A protein surface rich in leucine, methionine and valine, with a few charges among them, poses a problem of fit: a binder must displace water from the oily patches without leaving cavities or burying unpaired charges. Here that surface belongs to a lipocalin-like domain-containing protein from unclassified Armatimonadota, and its partner is an 82-residue minibinder that presents two helices.

Target: MKRAAWLFPLAVVPALMGCTSPLSEKDIVGTWNGEVDVKQVMATAKVPPAAAALLGAQDKIPISISFDEAKTFSYSMKLGPMDVPLTGVWELKDGTVVMTHRTLMNQPVEKSPGGADMAKPLAMKVGEDRKSMVPQQSEGFAAVTLSKS

Starting binder: FLEFLIGIIEAVIRELERDIRRVERALGEDSEVSEEDLEAELRDLRALLRVFEDALRALKRIRRRERNRRRNRRDDDDDDDP

Folding the sequences together gives this model.
């Protein structure tokens, strides 16, 4: 019956058989664009004028992340006139992209005092259209939505 | 996100400090690079360093207040550093 299509999605096993293809690494490889929202961080504090000019004028910091077939990623954040390059490794696990940063400003993240926090895996959920990606956790890339080019 | 941004800014500060030392060394050498260009670069690097240092202090202050608010909403420990 035609109404069985509603009941068939409830049977999760058939999804593996072909109603939707599994998310694959080829869906992730490419360039993803978004903005890091610093507004939530800055809204609760008085910021010195110079810092406000740097961070407040960039209420959102644009990013463009390249995921490659070698399971690495790279992107750069622009903080005022400074380009801040970051690289790391990624993997696709259970429909989730897990990012782990390896370098910051071309140095191992471990050389930074906050390196242990930066080295923590960041889980990103890929949208059903496979053209959007959002953080699963409220930490890390909070308030970032990435869109595939 | 706050910890991530703090780490990024700390890394930028170290790179700026490294660049400042590089330019200071170049000024002390008998270089054919224009001394005026090096002095202008040094001035720009130092100004930028100050901006990032101020940003870092502000972010660390925010982090401290968030930690205190989450742990105990009414106790406000004085968390100024000398």
């Amino acid at each position: 019956m035609k109404r069985a299509a509603w009941l068939f999605p409830l049977a999760v096993v058939p999804a593996l058989m072909g109603c939707t293809s599994p998310l694959s690494e080829k869906d992730i490889v490419g360039t993803w664009n978004g903005e890091v929202d610093v507004k939530q961080v800055m809204a609760t504090a008085k910021v010195p004028p110079a810092a406000a000019a740097l961070l407040g004028a960039q209420d959102k910091i644009p990013i463009s992340i390249s995921f490659d077939e070698a399971k690495t990623f790279s992107y750069s954040m622009k903080l005022g006139p400074m380009d801040v390059p970051l690289t790391g490794v990624w993997e696709l696990k259970d429909g989730t992209v897990v990012m782990t940063h390896r370098t910051l400003m071309n140095q191992p993240v471990e050389k930074s005092p906050g390196g242990a926090d930066m080295a923590k895996p960041l889980a990103m959920k890929v949208g059903e259209d496979r053209k959007s990606m959002v953080p699963q956790q409220s930490e890390g890339f909070a308030a970032v939505t990435l869109s595939k080019s | 996100f706050l910890e991530f941004l703090i780490g990024i800014i700390e890394a930028v500060i170290r790179e700026l400090e490294r660049d400042i030392r590089r330019v200071e060394r170049a000024l002390g050498e008998d270089s054919e690079v224009s001394e005026e260009d090096l002095e202008a670069e040094l001035r720009d690097l130092r100004a930028l360093l100050r901006v990032f240092e101020d940003a870092l202090r502000a972010l660390k202050r925010i982090r401290r207040r968030e930690r205190n608010r989450r742990r105990n909403r009414r106790d406000d420990d004085d968390d100024d550093d000398p």

None of these binders has been made or tested, so every structure and binding effect is computed. Mutations always refer to the binder, and target residues are labelled as such. Each design is compared with the parent sequence, the best one so far.

The first design is V12L+E15Y+F52M+A58L. On helix 1, V12 touches target M82, V84 and M105, and E15 target M105; on helix 2, F52 touches target L54, L79 and M82, and A58 target P48. On this prediction, the mutations would weaken binding. No reliable complex emerges, and reshaping several contacts at once may spoil the fit.

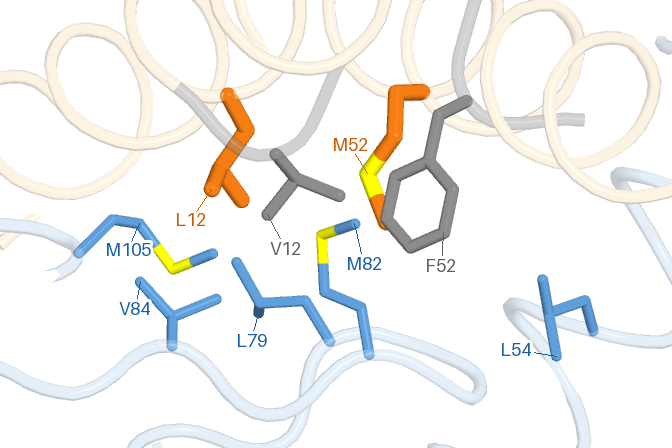
V12L and F52M beside target L54, L79, M82 and M105, with old side chains gray, new ones orange and target residues blue. Only one of the repeated predictions is pictured each time, with dashes for its possible hydrogen bonds; only those that persist from model to model count as bonds in the text.

E10I+L16F+L59F+R61Q changes E10, which rests on target P113, and L16, on target M82. L59 grazes target V41 and M42, and R61 target K46. This variant may well bind less tightly than the parent sequence, according to the model. Its placement is uncertain, so contacts offer no explanation.

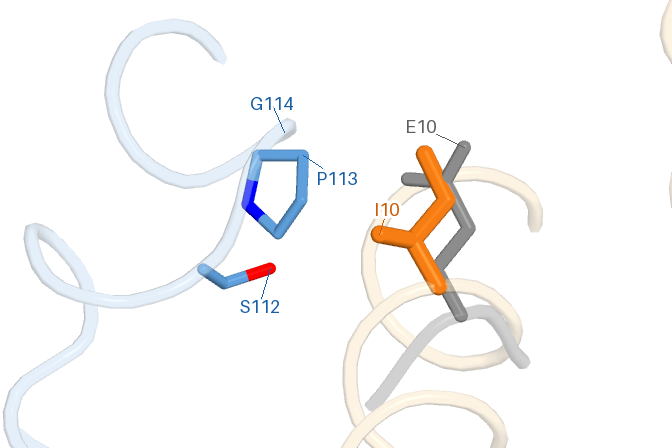
E10I beside target S112, P113 and G114.

In A11L+L48Y+L59N, the original A11 meets target L104, L48 meets target P81 and M82, and L59 skims target V41 and M42. The binder is now predicted to engage less readily. It finds no dependable position; larger side chains at 11 and 48 might crowd the interface.

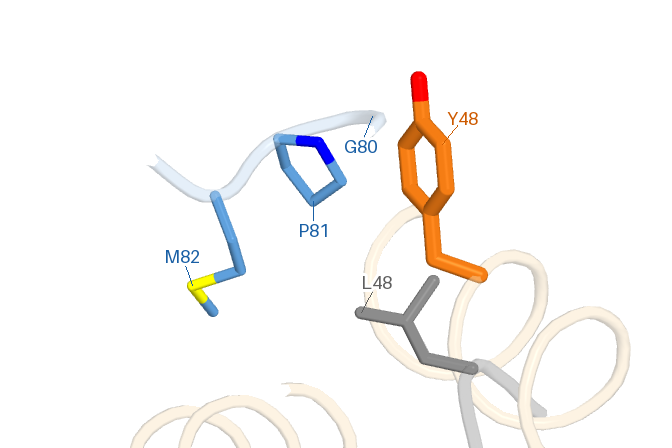
L48Y beside target G80, P81 and M82.

E10Y+F52I replaces the glutamate on target P113 and the ring against target L54, L79 and M82. Binding is expected to decrease. The geometry is unresolved, though isoleucine may cover that patch less fully than phenylalanine.

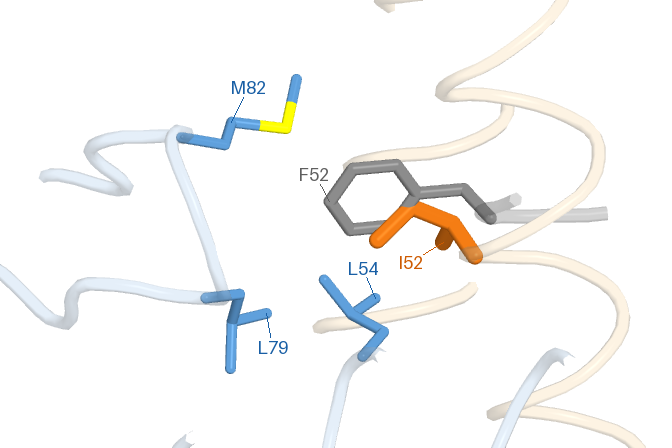
F52I beside target L54, L79 and M82.

E10K+V51R puts positive charges where E10 touches target P113 and V51 touches target A50 and L54. Swap these in and predicted binding ends up about level with the parent sequence, which is retained. K10 still lies on target P113, suggesting that either charge is tolerated. R51 only brushes target L54, and binder A55 loses target A51.

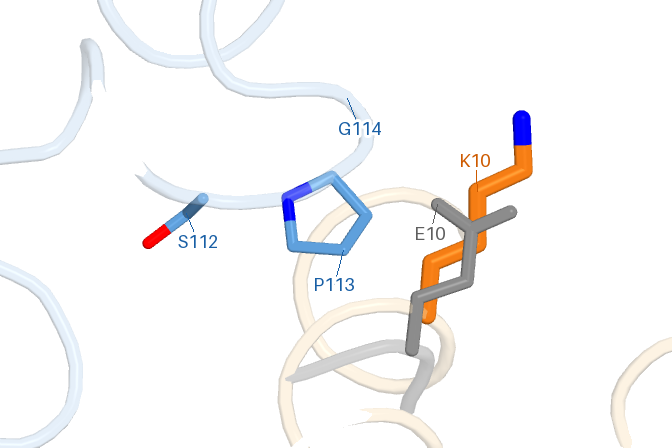
E10K beside target S112, P113 and G114.

I8F+D54L alters I8, seated against target M77, V84 and L104, and D54, loosely near target P48, A50 and A51. Per the model, recognition probably stays about the same, and neither mutation is kept. F8 additionally reaches target L79, L86 and M118, but the binder shifts and its V12 loses target M82 and M105. Gains and losses may cancel.

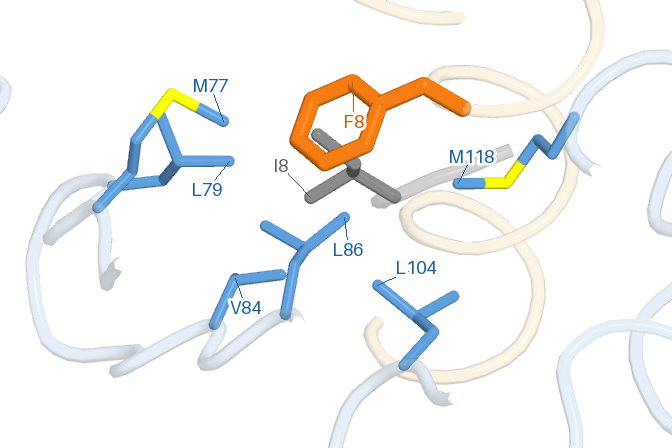
I8F among target M77, L79, V84, L86, L104 and M118.

In F4R+G7R+L48M, F4 starts against target L86, H101, M118 and F141, G7 faintly touches target L104, S112 and M118, and L48 meets target P81 and M82. The prediction is that binding would weaken. No trustworthy arrangement results, plausibly because a charge at position 4 is costly to bury among mostly nonpolar neighbours.

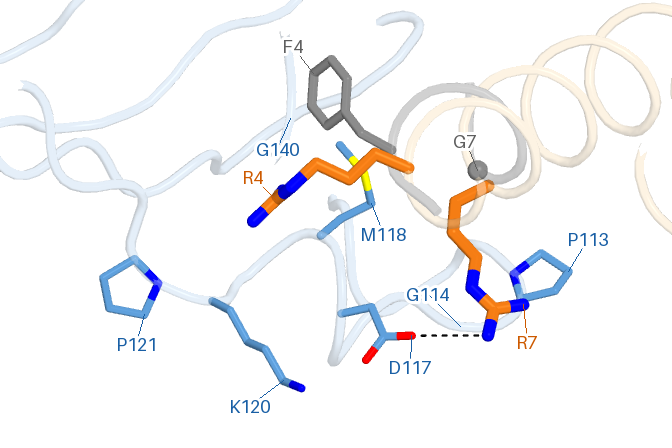
F4R and G7R near target G114, D117, M118 and G140.

L16F+L59Y+R61E changes the leucine on target M82, along with the light contacts of L59 with target V41 and M42 and of R61 with target K46. As modelled, the variant may well hold less tightly. Without a settled complex, the cause remains open.

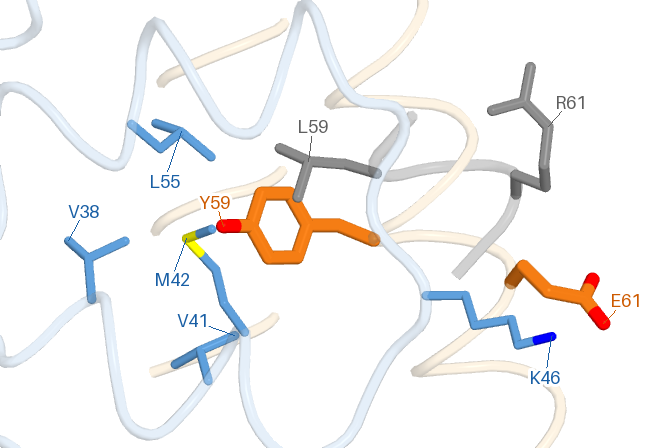
L59Y and R61E near target V41, M42, K46 and L55.

F1M+G7R replaces the terminal loop's F1, touching target V36, V41 and G140, and G7, which scarcely reaches target L104, S112 and M118. The binder now binds far more readily in the prediction, and becomes the parent sequence. M1 keeps target V36 and V41, while R7 lies along target G114 and M118 and forms a salt bridge with target D117. Arginine probably fills vacant space while pairing its charge, although M1 may contribute too. The earlier loss with G7R therefore seems to reflect its companion mutations.

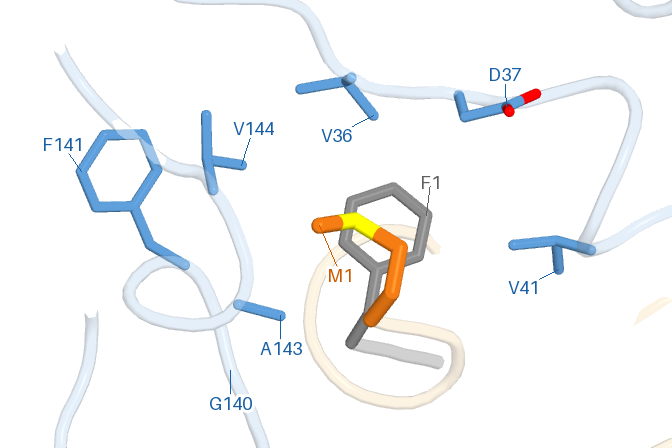
F1M beside target V36, V41, G140 and V144.

M1H+F4V+V12M+I62W changes M1 on target V36 and V41, F4 among target M77, L86, M118 and F141, V12 on target M82, and I62 on target M42 and A45. Binding is expected to fall sharply. No position is convincing; shrinking F4 could leave a cavity, but its effect is not isolated.

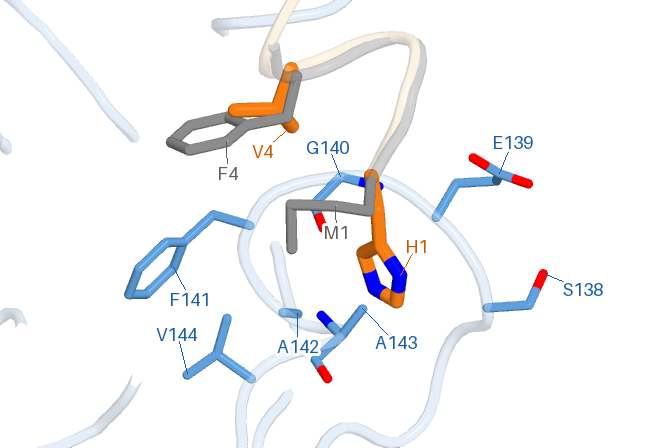
M1H and F4V, laid onto the parent sequence's pose, near target G140, F141 and V144.

In L5I+A11M+L48A, the outgoing L5 touches target V41, A11 target L104, and L48 target P81 and M82. Swap these in and the binder ends up much weaker by prediction, with no clear docking position. Crowding at 11 and lost packing at 48 are both possible.

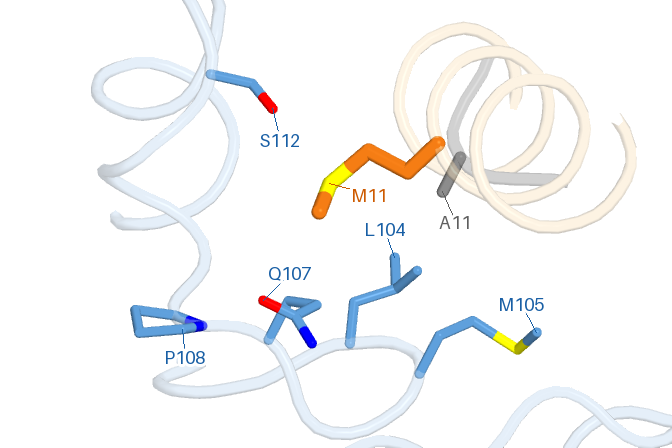
A11M beside target L104, M105 and Q107.

E3N+F4R+I8T+R14M removes E3's negative charge near target D117 and changes F4 on target M118 and F141, I8 on target V84, L86 and L104, and R14 on target S112. Per the model, recognition is probably severely impaired. The complex is unresolved, but making 4 and 8 polar likely costs more than relieving repulsion could repay.

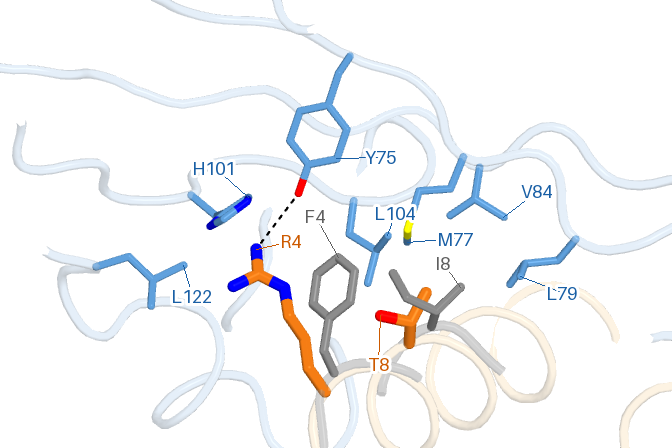
F4R and I8T near target Y75, M77, V84 and L104.

V12M+V51W enlarges two valines, the former on target M82 and the latter on target A50 and L54. On this prediction, binding would be far weaker. No credible fit appears, perhaps because one or both sites lack room for these shapes.

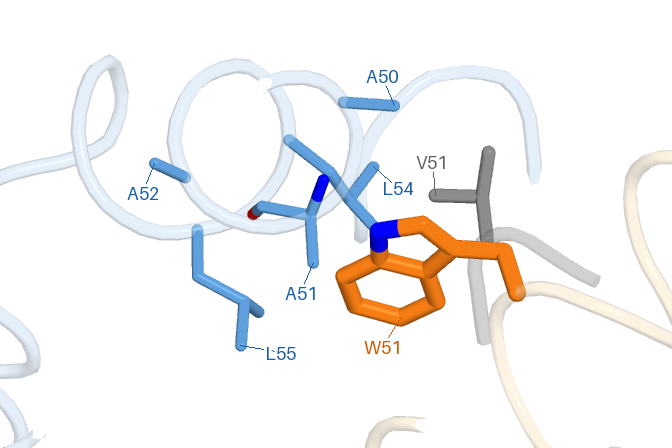
V51W, laid onto the parent sequence's pose, near target A50, L54 and L55.

R14W+E15D+L48V changes R14 on target S112, E15 on target M105, and L48 on target P81 and M82. The modelled variant may well bind more tightly, and it is carried forward. W14 lies against target Q107, D15 keeps target M105, and V48 keeps target P81. Binder V12 regains target M105, and R7 hydrogen-bonds to the backbone of target G114. Modest trimming at 15 and 48 may let the helices seat better, though no single mutation can be credited.

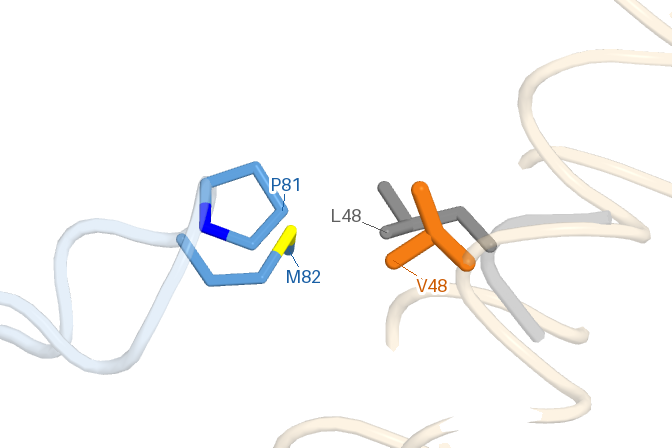
L48V beside target P81 and M82.

In A11G+V51D+A58V+I62A, A11 begins on target L104 and M105, V51 on target A51, L54 and L55, A58 on target V47, and I62 on target A45. Binding is expected to increase, and this becomes the parent sequence. V58 spans target V47, A51 and A52, while G11, D51 and A62 make only glancing contact. Binder M1 gains target V144, V12 target V84, and W14 target K111. Less bulk at 11 and 62 may allow closer packing elsewhere.

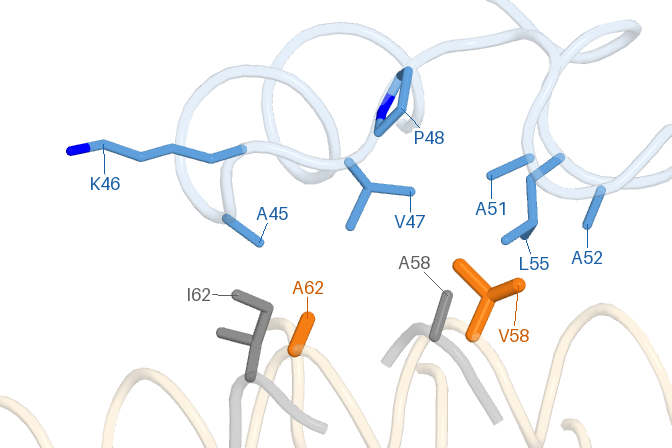
A58V and I62A near target A45, V47, A51 and A52.

L2F+R7M+E10G+R65Y replaces L2, grazing target V41 and A45; R7, paired with target D117; E10, on target P113; and R65, hydrogen-bonded to the backbone of target K46. With these swapped in, the binder ends up weaker in the model. It shifts, with F2 reaching target V41 and T44, M7 meeting target L86, H101, L104 and M118, and Y65 holding no lasting contact. The new packing apparently fails to make up for the lost salt bridge and hydrogen bond.

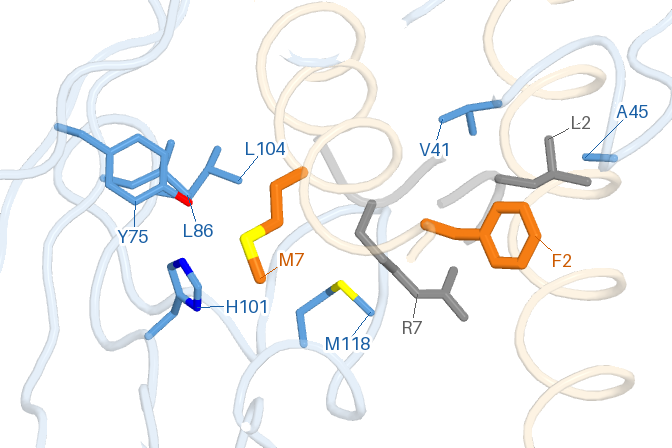
R7M and L2F near target V41, L86, H101, L104 and M118.

The best design overall carries F1M+G7R+A11G+R14W+E15D+L48V+V51D+A58V+I62A. It is predicted to bind far better than the starting binder, through a confidently modelled interface.

Final binder: MLEFLIRIIEGVIWDLERDIRRVERALGEDSEVSEEDLEAELRDLRAVLRDFEDALRVLKRARRRERNRRRNRRDDDDDDDP

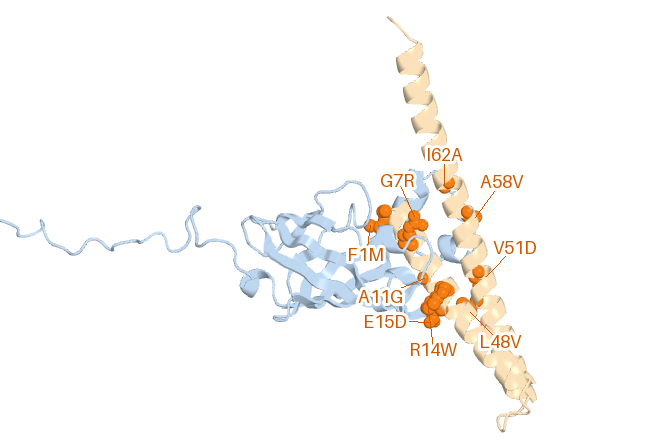
The final complex, with the target pale blue, the binder pale orange and side chains that differ from the start as orange spheres.

The predictions favor a nonpolar face on helix 1: phenylalanine at 4 against target M77, M118 and F141, a hydrophobic residue at 8 by target L86, and valine at 12 and leucine at 16 on target M82. Around it, they favor arginine at 7 paired with target D117, together with methionine at 1, and they accommodate tryptophan at 14 and aspartate at 15. On helix 2, the preferred combination has valine at 48 by target P81, phenylalanine at 52 by target L79 and M82, valine at 58 by target V47, and arginine at 65 reaching the backbone of target K46. They disfavor designs that put charge or a small side chain at 4, add bulk at 11, 12 or 16, or replace F52 or R7. Since mutations always arrive in groups, each of these preferences is an inference.